# Replacements at a nanobody interface with YfkN

The nanobody covered a surface of loops, a short strand and one face of a helix on the trifunctional nucleotide phosphoesterase YfkN from *Photobacterium damselae*. This surface combined aromatic and aliphatic side chains with exposed backbone groups and charges of both signs.

Target sequence, possibly one domain of the protein: MGLDGMALGNHEFDLSNKKLNQFINSVNFPILAANVDVSQDLDLKDQKNLHPFRVFAFDGNKKTVVTDLNHLPKDKNLVAVFGLALDDMPNIAPHTGKVKFDNMVKSAQATVDYLQSKGVDNIIALTHIGNSVDLNLASKVNGIDLIVGGH

Starting nanobody sequence: QVQLQESGGGLVQPGGSLRLSCAASGFTGSGYNMGWFRQAPGKEREFVAASISYLGRTNYADSVKGRFTISTDNAKNTVYLQMNSLNSGDTAVYYCAATDNPDYGLRSREDFDYWGQGTQVTVSS

All structures and outcomes were computed, and none was checked by experiment. Each mutant was made from the best design at that point, called the parent, and compared with it. Residues are numbered sequentially along each chain, not by an antibody scheme.

## CDR2 and CDR3 against the target's loop backbone

R57Q replaced a CDR2 arginine that hydrogen-bonded to the backbone of target Ala34 and Val36, lay against Asp37 and formed a salt bridge with Asp102. With R57Q in the sequence, predicted affinity was about unchanged, and the parent was kept. Binder Gln57 lost the backbone bonds but still touched target Asp37 and hydrogen-bonded to Asp102, suggesting that a neutral polar side chain could serve here.

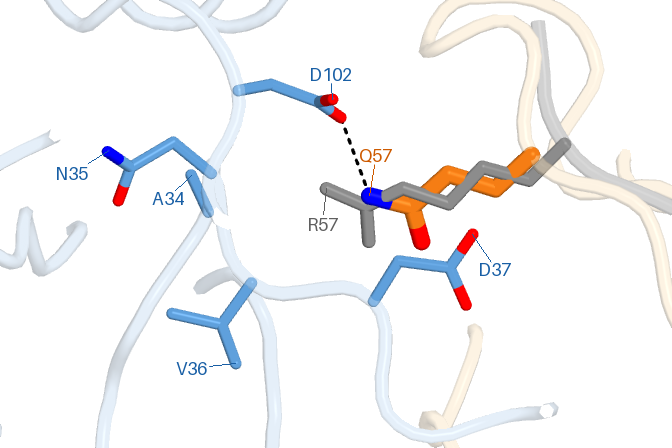
R57Q is shown near target Ala34, Val36, Asp37 and Asp102, with the old side chain gray, the new one orange and target residues blue. The close-ups each come from a single predicted structure, whose polar contacts are dashed; only those that persist from model to model count as bonds in the text.

Y104F removed the hydroxyl from a CDR3 tyrosine that hydrogen-bonded to the backbone of target Ala33, Ala34 and Val36. The tyrosine also contacted target Ala33, Val36, Leu50, His51 and Pro52, and shared a main-chain hydrogen bond with Leu50. The replacement was predicted to be roughly neutral for binding and was not retained. Binder Phe104 kept only the packing against target Leu50, His51 and Pro52, and binder Asp100 lost its backbone bond to target Tyr114. The hydroxyl's bonds apparently brought little net benefit, perhaps because burying a polar group carries its own cost.

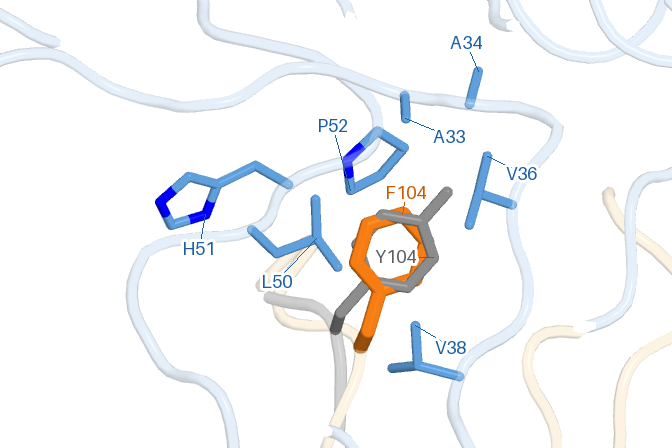
Y104F is shown with target Ala33, Ala34, Val36, Leu50, His51 and Pro52.

## The target helix and the Asn70 loop

F27N/T28L altered CDR1, where Phe27 grazed target Asn70, while Thr28 rested on Asn70 and bonded through its backbone to target Asn70 and Lys118. The mutant's predicted affinity trailed that of the parent. Neither new residue held a steady contact, and binder Asn101 left target Thr67. The pair may have shifted CDR1, although their separate effects were unknown.

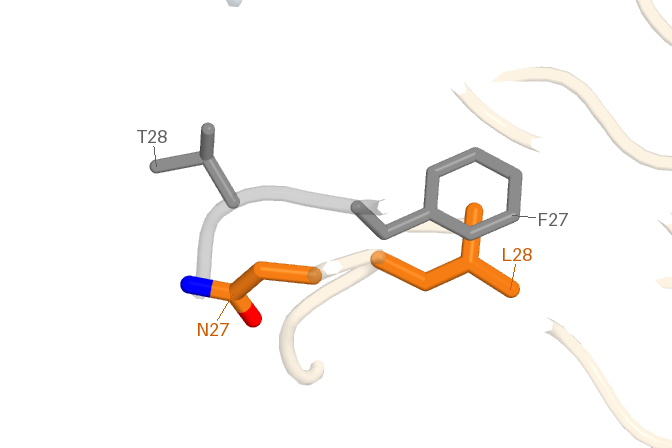
F27N/T28L is shown with the parent laid onto the mutant's pose and no target residue close enough to draw.

T28S/Y54P changed the same threonine together with CDR2 Tyr54, which lay against Ala110, Thr111 and Tyr114 of the target helix. With both in place, predicted affinity was far lower. No reliable binding orientation emerged, so new contacts could not be assigned. Proline removes the aromatic ring and restricts the backbone, a plausible cause, but the serine could also have contributed.

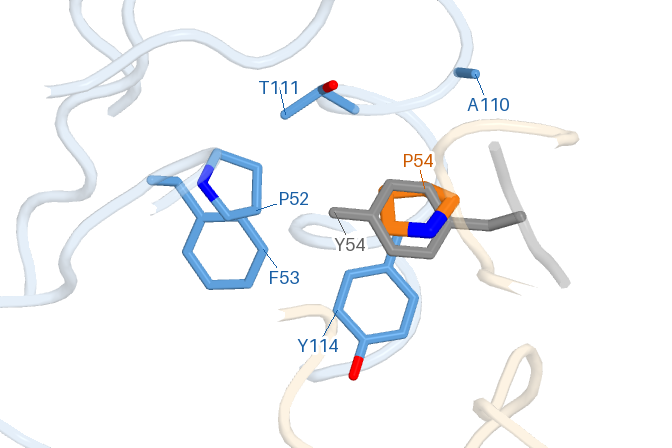
Y54P is shown with target Pro52, Phe53, Ala110, Thr111 and Tyr114.

T99S/N101D changed CDR3 Thr99, which had no persistent target contact, and Asn101, which touched target Thr67. The pair was predicted to be detrimental to binding. Neither new residue engaged the target steadily, binder Thr28 lost its bonds to target Asn70 and Lys118, and binder Asp100 lost its bond to Asn70. An added negative charge beside binder Asp100, already close to target Asp68, may have unsettled this region.

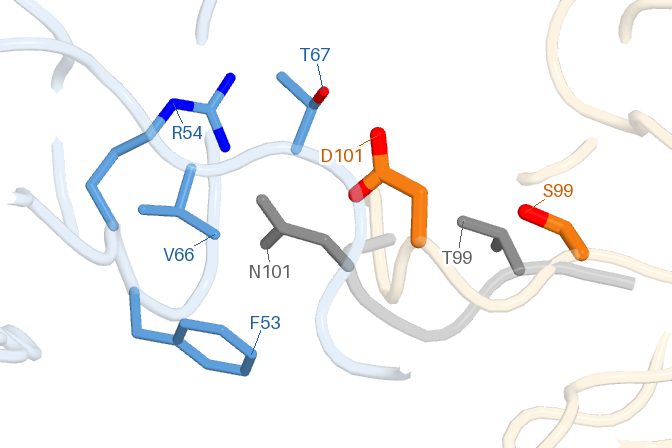
T99S/N101D is shown with target Phe53, Arg54, Val66 and Thr67.

D100R reversed the charge of that CDR3 aspartate. Besides sitting near target Asp68, it had contacted target Leu69 and Asn70, hydrogen-bonded to Asn70 and Tyr114, and formed a salt bridge with Lys118. The modelled affinity fell far short of the parent's, and the mutant could not be placed with confidence. Any attraction to target Asp68 was probably outweighed by arginine's bulk and its repulsion from Lys118. The starting design remained the parent.

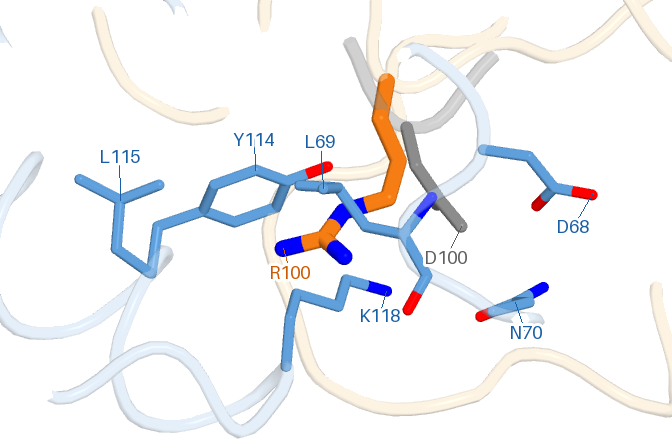
D100R is laid onto the parent's pose beside target Asp68, Leu69, Asn70, Tyr114 and Lys118.

## Around target Pro52 and Phe53

Y54F/D111V removed the hydroxyl from binder Tyr54 on the target helix and replaced CDR3 Asp111, a salt-bridge partner of target Lys48. Once both were in the sequence, predicted affinity was higher, and this mutant became the parent. Binder Phe54 lay against target Pro52, Phe53, Thr111 and Tyr114, while binder Val111 made no steady contact.

Elsewhere, binder Ser30 gained a backbone bond to target Ser117, binder Asp62 paired with target Lys45, and binder Tyr104 reached target Val38. Binder Asp103 lost its hydrogen bond to target His51. Phenylalanine may have suited the largely nonpolar patch better, but neither replacement was tested alone.

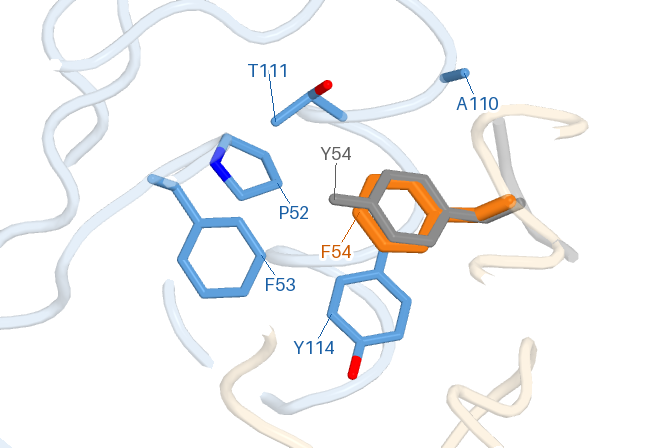
Y54F is shown with target Pro52, Phe53, Ala110, Thr111 and Tyr114.

P102W/R107W introduced tryptophans into CDR3. Binder Pro102 had rested on target Pro52 and Phe53, with a backbone bond to His51, and binder Arg107 had formed a salt bridge with target Asp46 near the like-charged Lys45. The pair was predicted to weaken binding and was dropped. Binder Trp102 touched only target Pro52, binder Trp107 merely brushed target Ser39, and binder Thr28 lost contacts with target Asn70 and Lys118. The large rings seemed to fit less well than the residues they replaced.

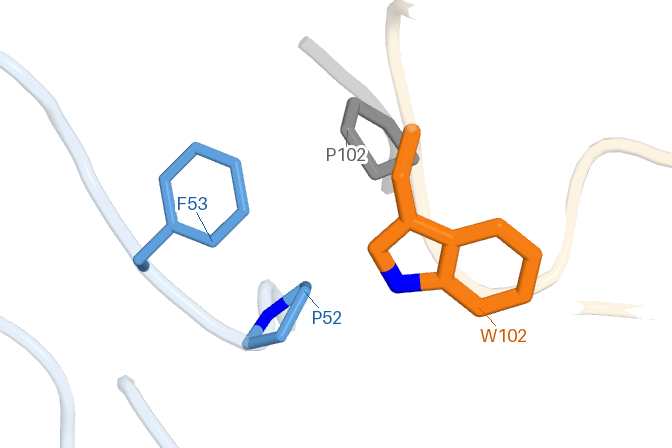
P102W is shown with target Pro52 and Phe53.

L55G/D113N changed CDR2 Leu55, which lay on target Pro52, and CDR3 Asp113, which had marginal contact with target Thr67. Computed affinity was far below that of the parent, which was kept. The mutant gave no dependable complex. Glycine may have removed useful packing and loosened CDR2, although a role for D113N could not be excluded.

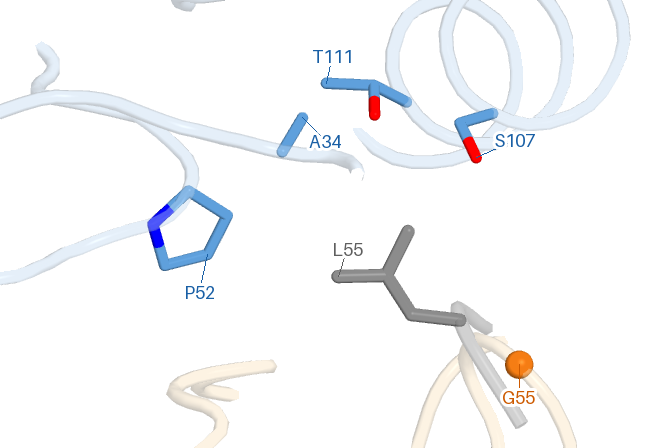
L55G is shown with target Ala34, Pro52, Ser107 and Thr111.

## The central patch and its polar flanks

R57K/D100Y replaced binder Arg57, which bonded to the backbone of target Ala34 and Val36 and touched Asp37, and binder Asp100, which engaged target Leu69, Asn70, Tyr114 and Lys118. With these replacements, expected affinity was far lower, and neither was retained. The binding orientation was too uncertain to interpret. Because position 57 had tolerated glutamine and position 100 had not tolerated arginine, the bulky, uncharged tyrosine was the likelier cause.

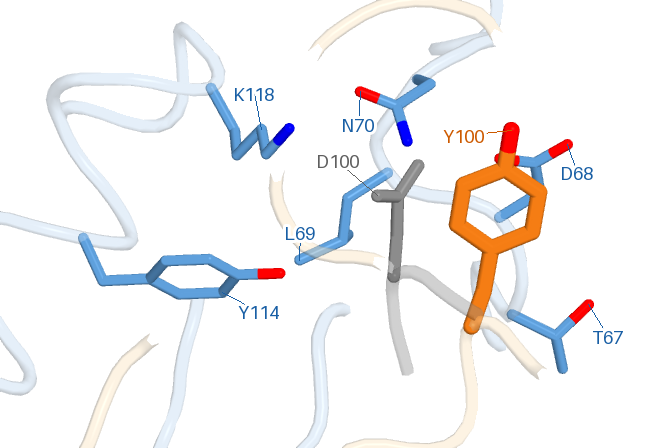
D100Y is shown with target Asp68, Leu69, Asn70, Tyr114 and Lys118.

N59Y enlarged a CDR2 residue that touched target Ser39. It was predicted to benefit binding and was carried forward into a new parent. Binder Tyr59 still lay on target Ser39. Binder Gly105 gained a main-chain bond with target Gln47, and binder Glu110 formed a salt bridge with target Lys48. Meanwhile, binder Asp62 parted from target Lys45, and binder Tyr104 from target Val36. The ring may have covered the Ser39 loop more fully, or helped indirectly through the adjustment of CDR3.

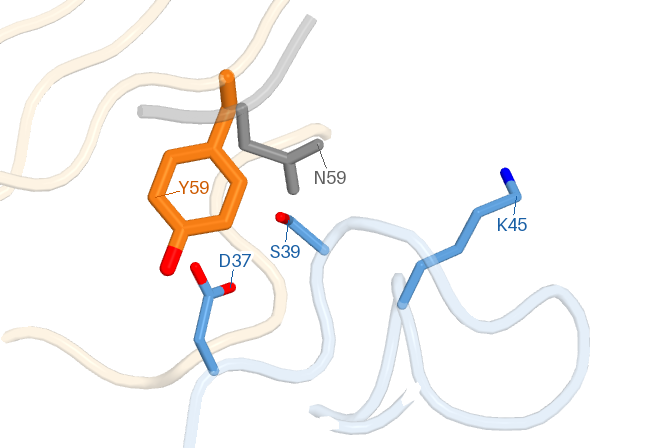
N59Y is shown with target Asp37, Ser39 and Lys45.

P102F replaced the CDR3 proline resting on target Pro52 and Phe53. Its predicted affinity trailed the parent's by a wide margin, and it was discarded. Binder Phe102 kept those contacts and added packing against target Tyr114 and a backbone bond to His51, while binder Asp100 gained a bond to target Tyr114. However, binder Ser30, Asn33 and Ser108 lost hydrogen bonds to target Ser117, Tyr114 and Lys48, respectively. Together with the tryptophan mutant, this suggested that compact, rigid proline helped seat the wider interface.

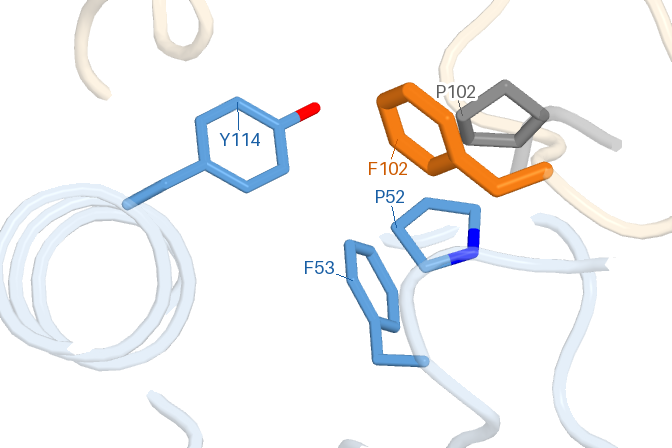
P102F is shown with target Pro52, Phe53 and Tyr114.

## CDR3 across the Lys48 and Asn70 loops

S108L replaced a CDR3 serine that hydrogen-bonded to target Lys48. With leucine present, modelled affinity was essentially unchanged, and the parent stayed. Binder Leu108 lay against target Lys48, and binder Val2 reached target Asn70. Binder Arg107 exchanged its salt bridge with target Asp46 for contacts with Ser39 and Lys45. Packing along the lysine's hydrocarbon chain may have offset the lost polar interactions.

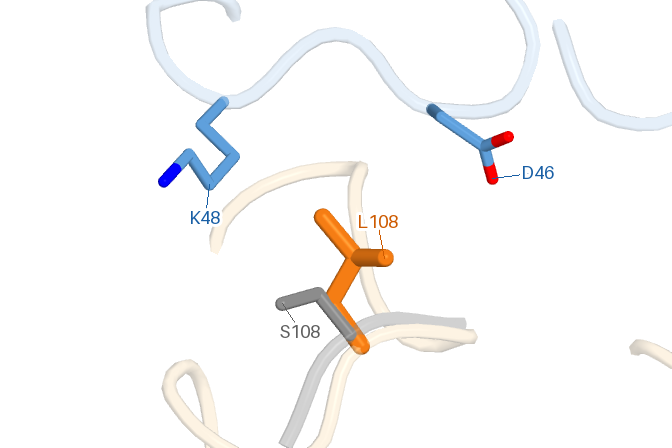
S108L is shown with target Asp46 and Lys48.

D100K/E110F removed two CDR3 carboxylates. In this parent, Asp100 hydrogen-bonded to target Leu69, Asn70 and Tyr114, and binder Glu110 paired with target Lys48. The combination was predicted to be strongly detrimental and was not kept. Binder Lys100 touched only target Asp68, and binder Phe110 found no steady partner. Binder Phe27 gained contact with target Asn70, but binder Asn33, Asp103 and Tyr104 lost contacts with target Tyr114, Lys48 and Val38, respectively. As with arginine, a long cation probably could not reproduce the aspartate's hydrogen bonds.

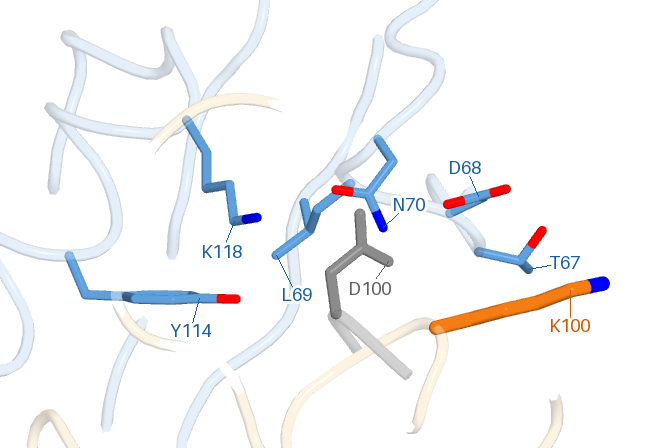
D100K is shown with target Asp68, Leu69, Asn70, Tyr114 and Lys118.

Y104S/G105P changed adjacent CDR3 residues. Tyr104 had contacted target Val38, Leu50, His51 and Pro52 and bonded to the backbone of Ala33 and Leu50, while binder Gly105 shared a main-chain bond with target Gln47. Predicted affinity exceeded that of the parent, and both replacements were carried forward.

Binder Ser104 kept the main-chain bond with target Leu50 and the contact with Pro52, and binder Pro105 took over the packing against target Val38. Binder Asp103 traded packing on target Lys48 and His51 for a hydrogen bond to His51, binder Val2 met target Asn70, and binder Arg107 no longer held its charge close to target Lys45. Proline may have stiffened a favorable loop shape while serine made room, but their contributions were not separated.

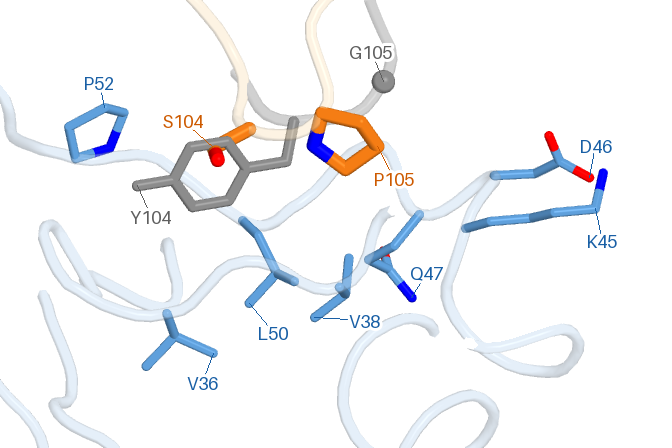
Y104S/G105P is shown with target Val38, Lys45, Gln47, Leu50 and Pro52.

G31F/D100S changed CDR1 Gly31, which skimmed target Tyr114 and Lys118, and binder Asp100, which engaged target Leu69, Asn70 and Tyr114 and again paired with Lys118. With both introduced, predicted affinity was far lower, and the parent was kept. Binder Ser100 retained contact with target Leu69 and the backbone bond to Tyr114, but lost the Asn70 bond and the salt bridge. Binder Phe31 only grazed target Asn70 and Tyr114. Binder Ser30 and Tyr32 gained contacts as Val2 and Thr28 lost some. Loss of the carboxylate was a likely cause, although phenylalanine may also have displaced CDR1.

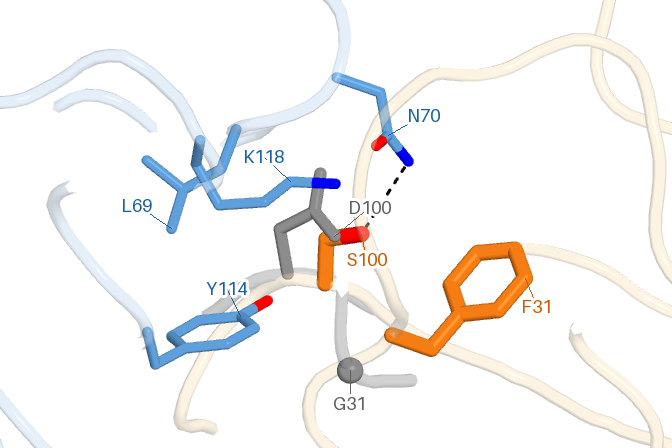
G31F/D100S is shown with target Leu69, Asn70, Tyr114 and Lys118.

## The whole interface

The best design carried Y54F/N59Y/Y104S/G105P/D111V. It was predicted to bind far better than the starting nanobody, and its interface was modelled with confidence.

Final nanobody sequence: QVQLQESGGGLVQPGGSLRLSCAASGFTGSGYNMGWFRQAPGKEREFVAASISFLGRTYYADSVKGRFTISTDNAKNTVYLQMNSLNSGDTAVYYCAATDNPDSPLRSREVFDYWGQGTQVTVSS

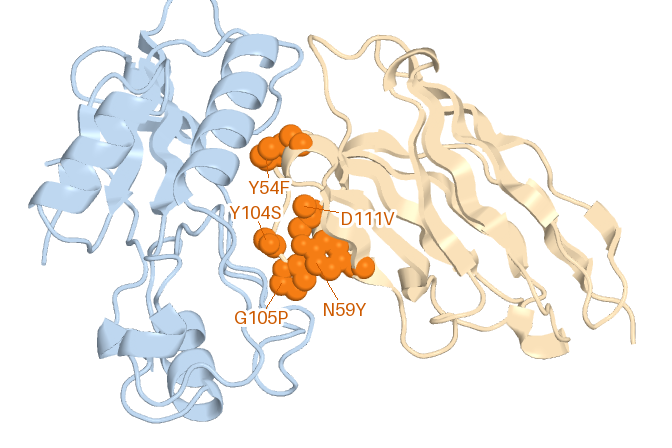
The final complex is shown with the target pale blue, the binder pale orange and the side chains that differ from the start as orange spheres.

The predictions most consistently favored aspartate at binder position 100, between target Asn70, Tyr114 and Lys118, despite the nearby Asp68. Every mutant lacking it fared far worse, although only arginine was tested alone. They also favored proline over large aromatics at binder position 102, against target Phe53, and tyrosine over asparagine at position 59, against target Ser39.

Evidence from paired replacements was less direct. It supported nonpolar binder Phe54 and Leu55 on the patch around target Pro52, a CDR1 that kept the Thr28 backbone bonded to target Asn70 and Lys118, and compact binder Ser104 and Pro105 beside target Leu50 and Val38. Binder position 57 tolerated glutamine and position 108 tolerated leucine, while the Tyr104 hydroxyl and the Asp111 salt bridge appeared dispensable. The changes to avoid, according to the predictions, were loss of the carboxylate at position 100, aromatic bulk at 102 and, less certainly, added negative charge at 101, proline at 54 or glycine at 55.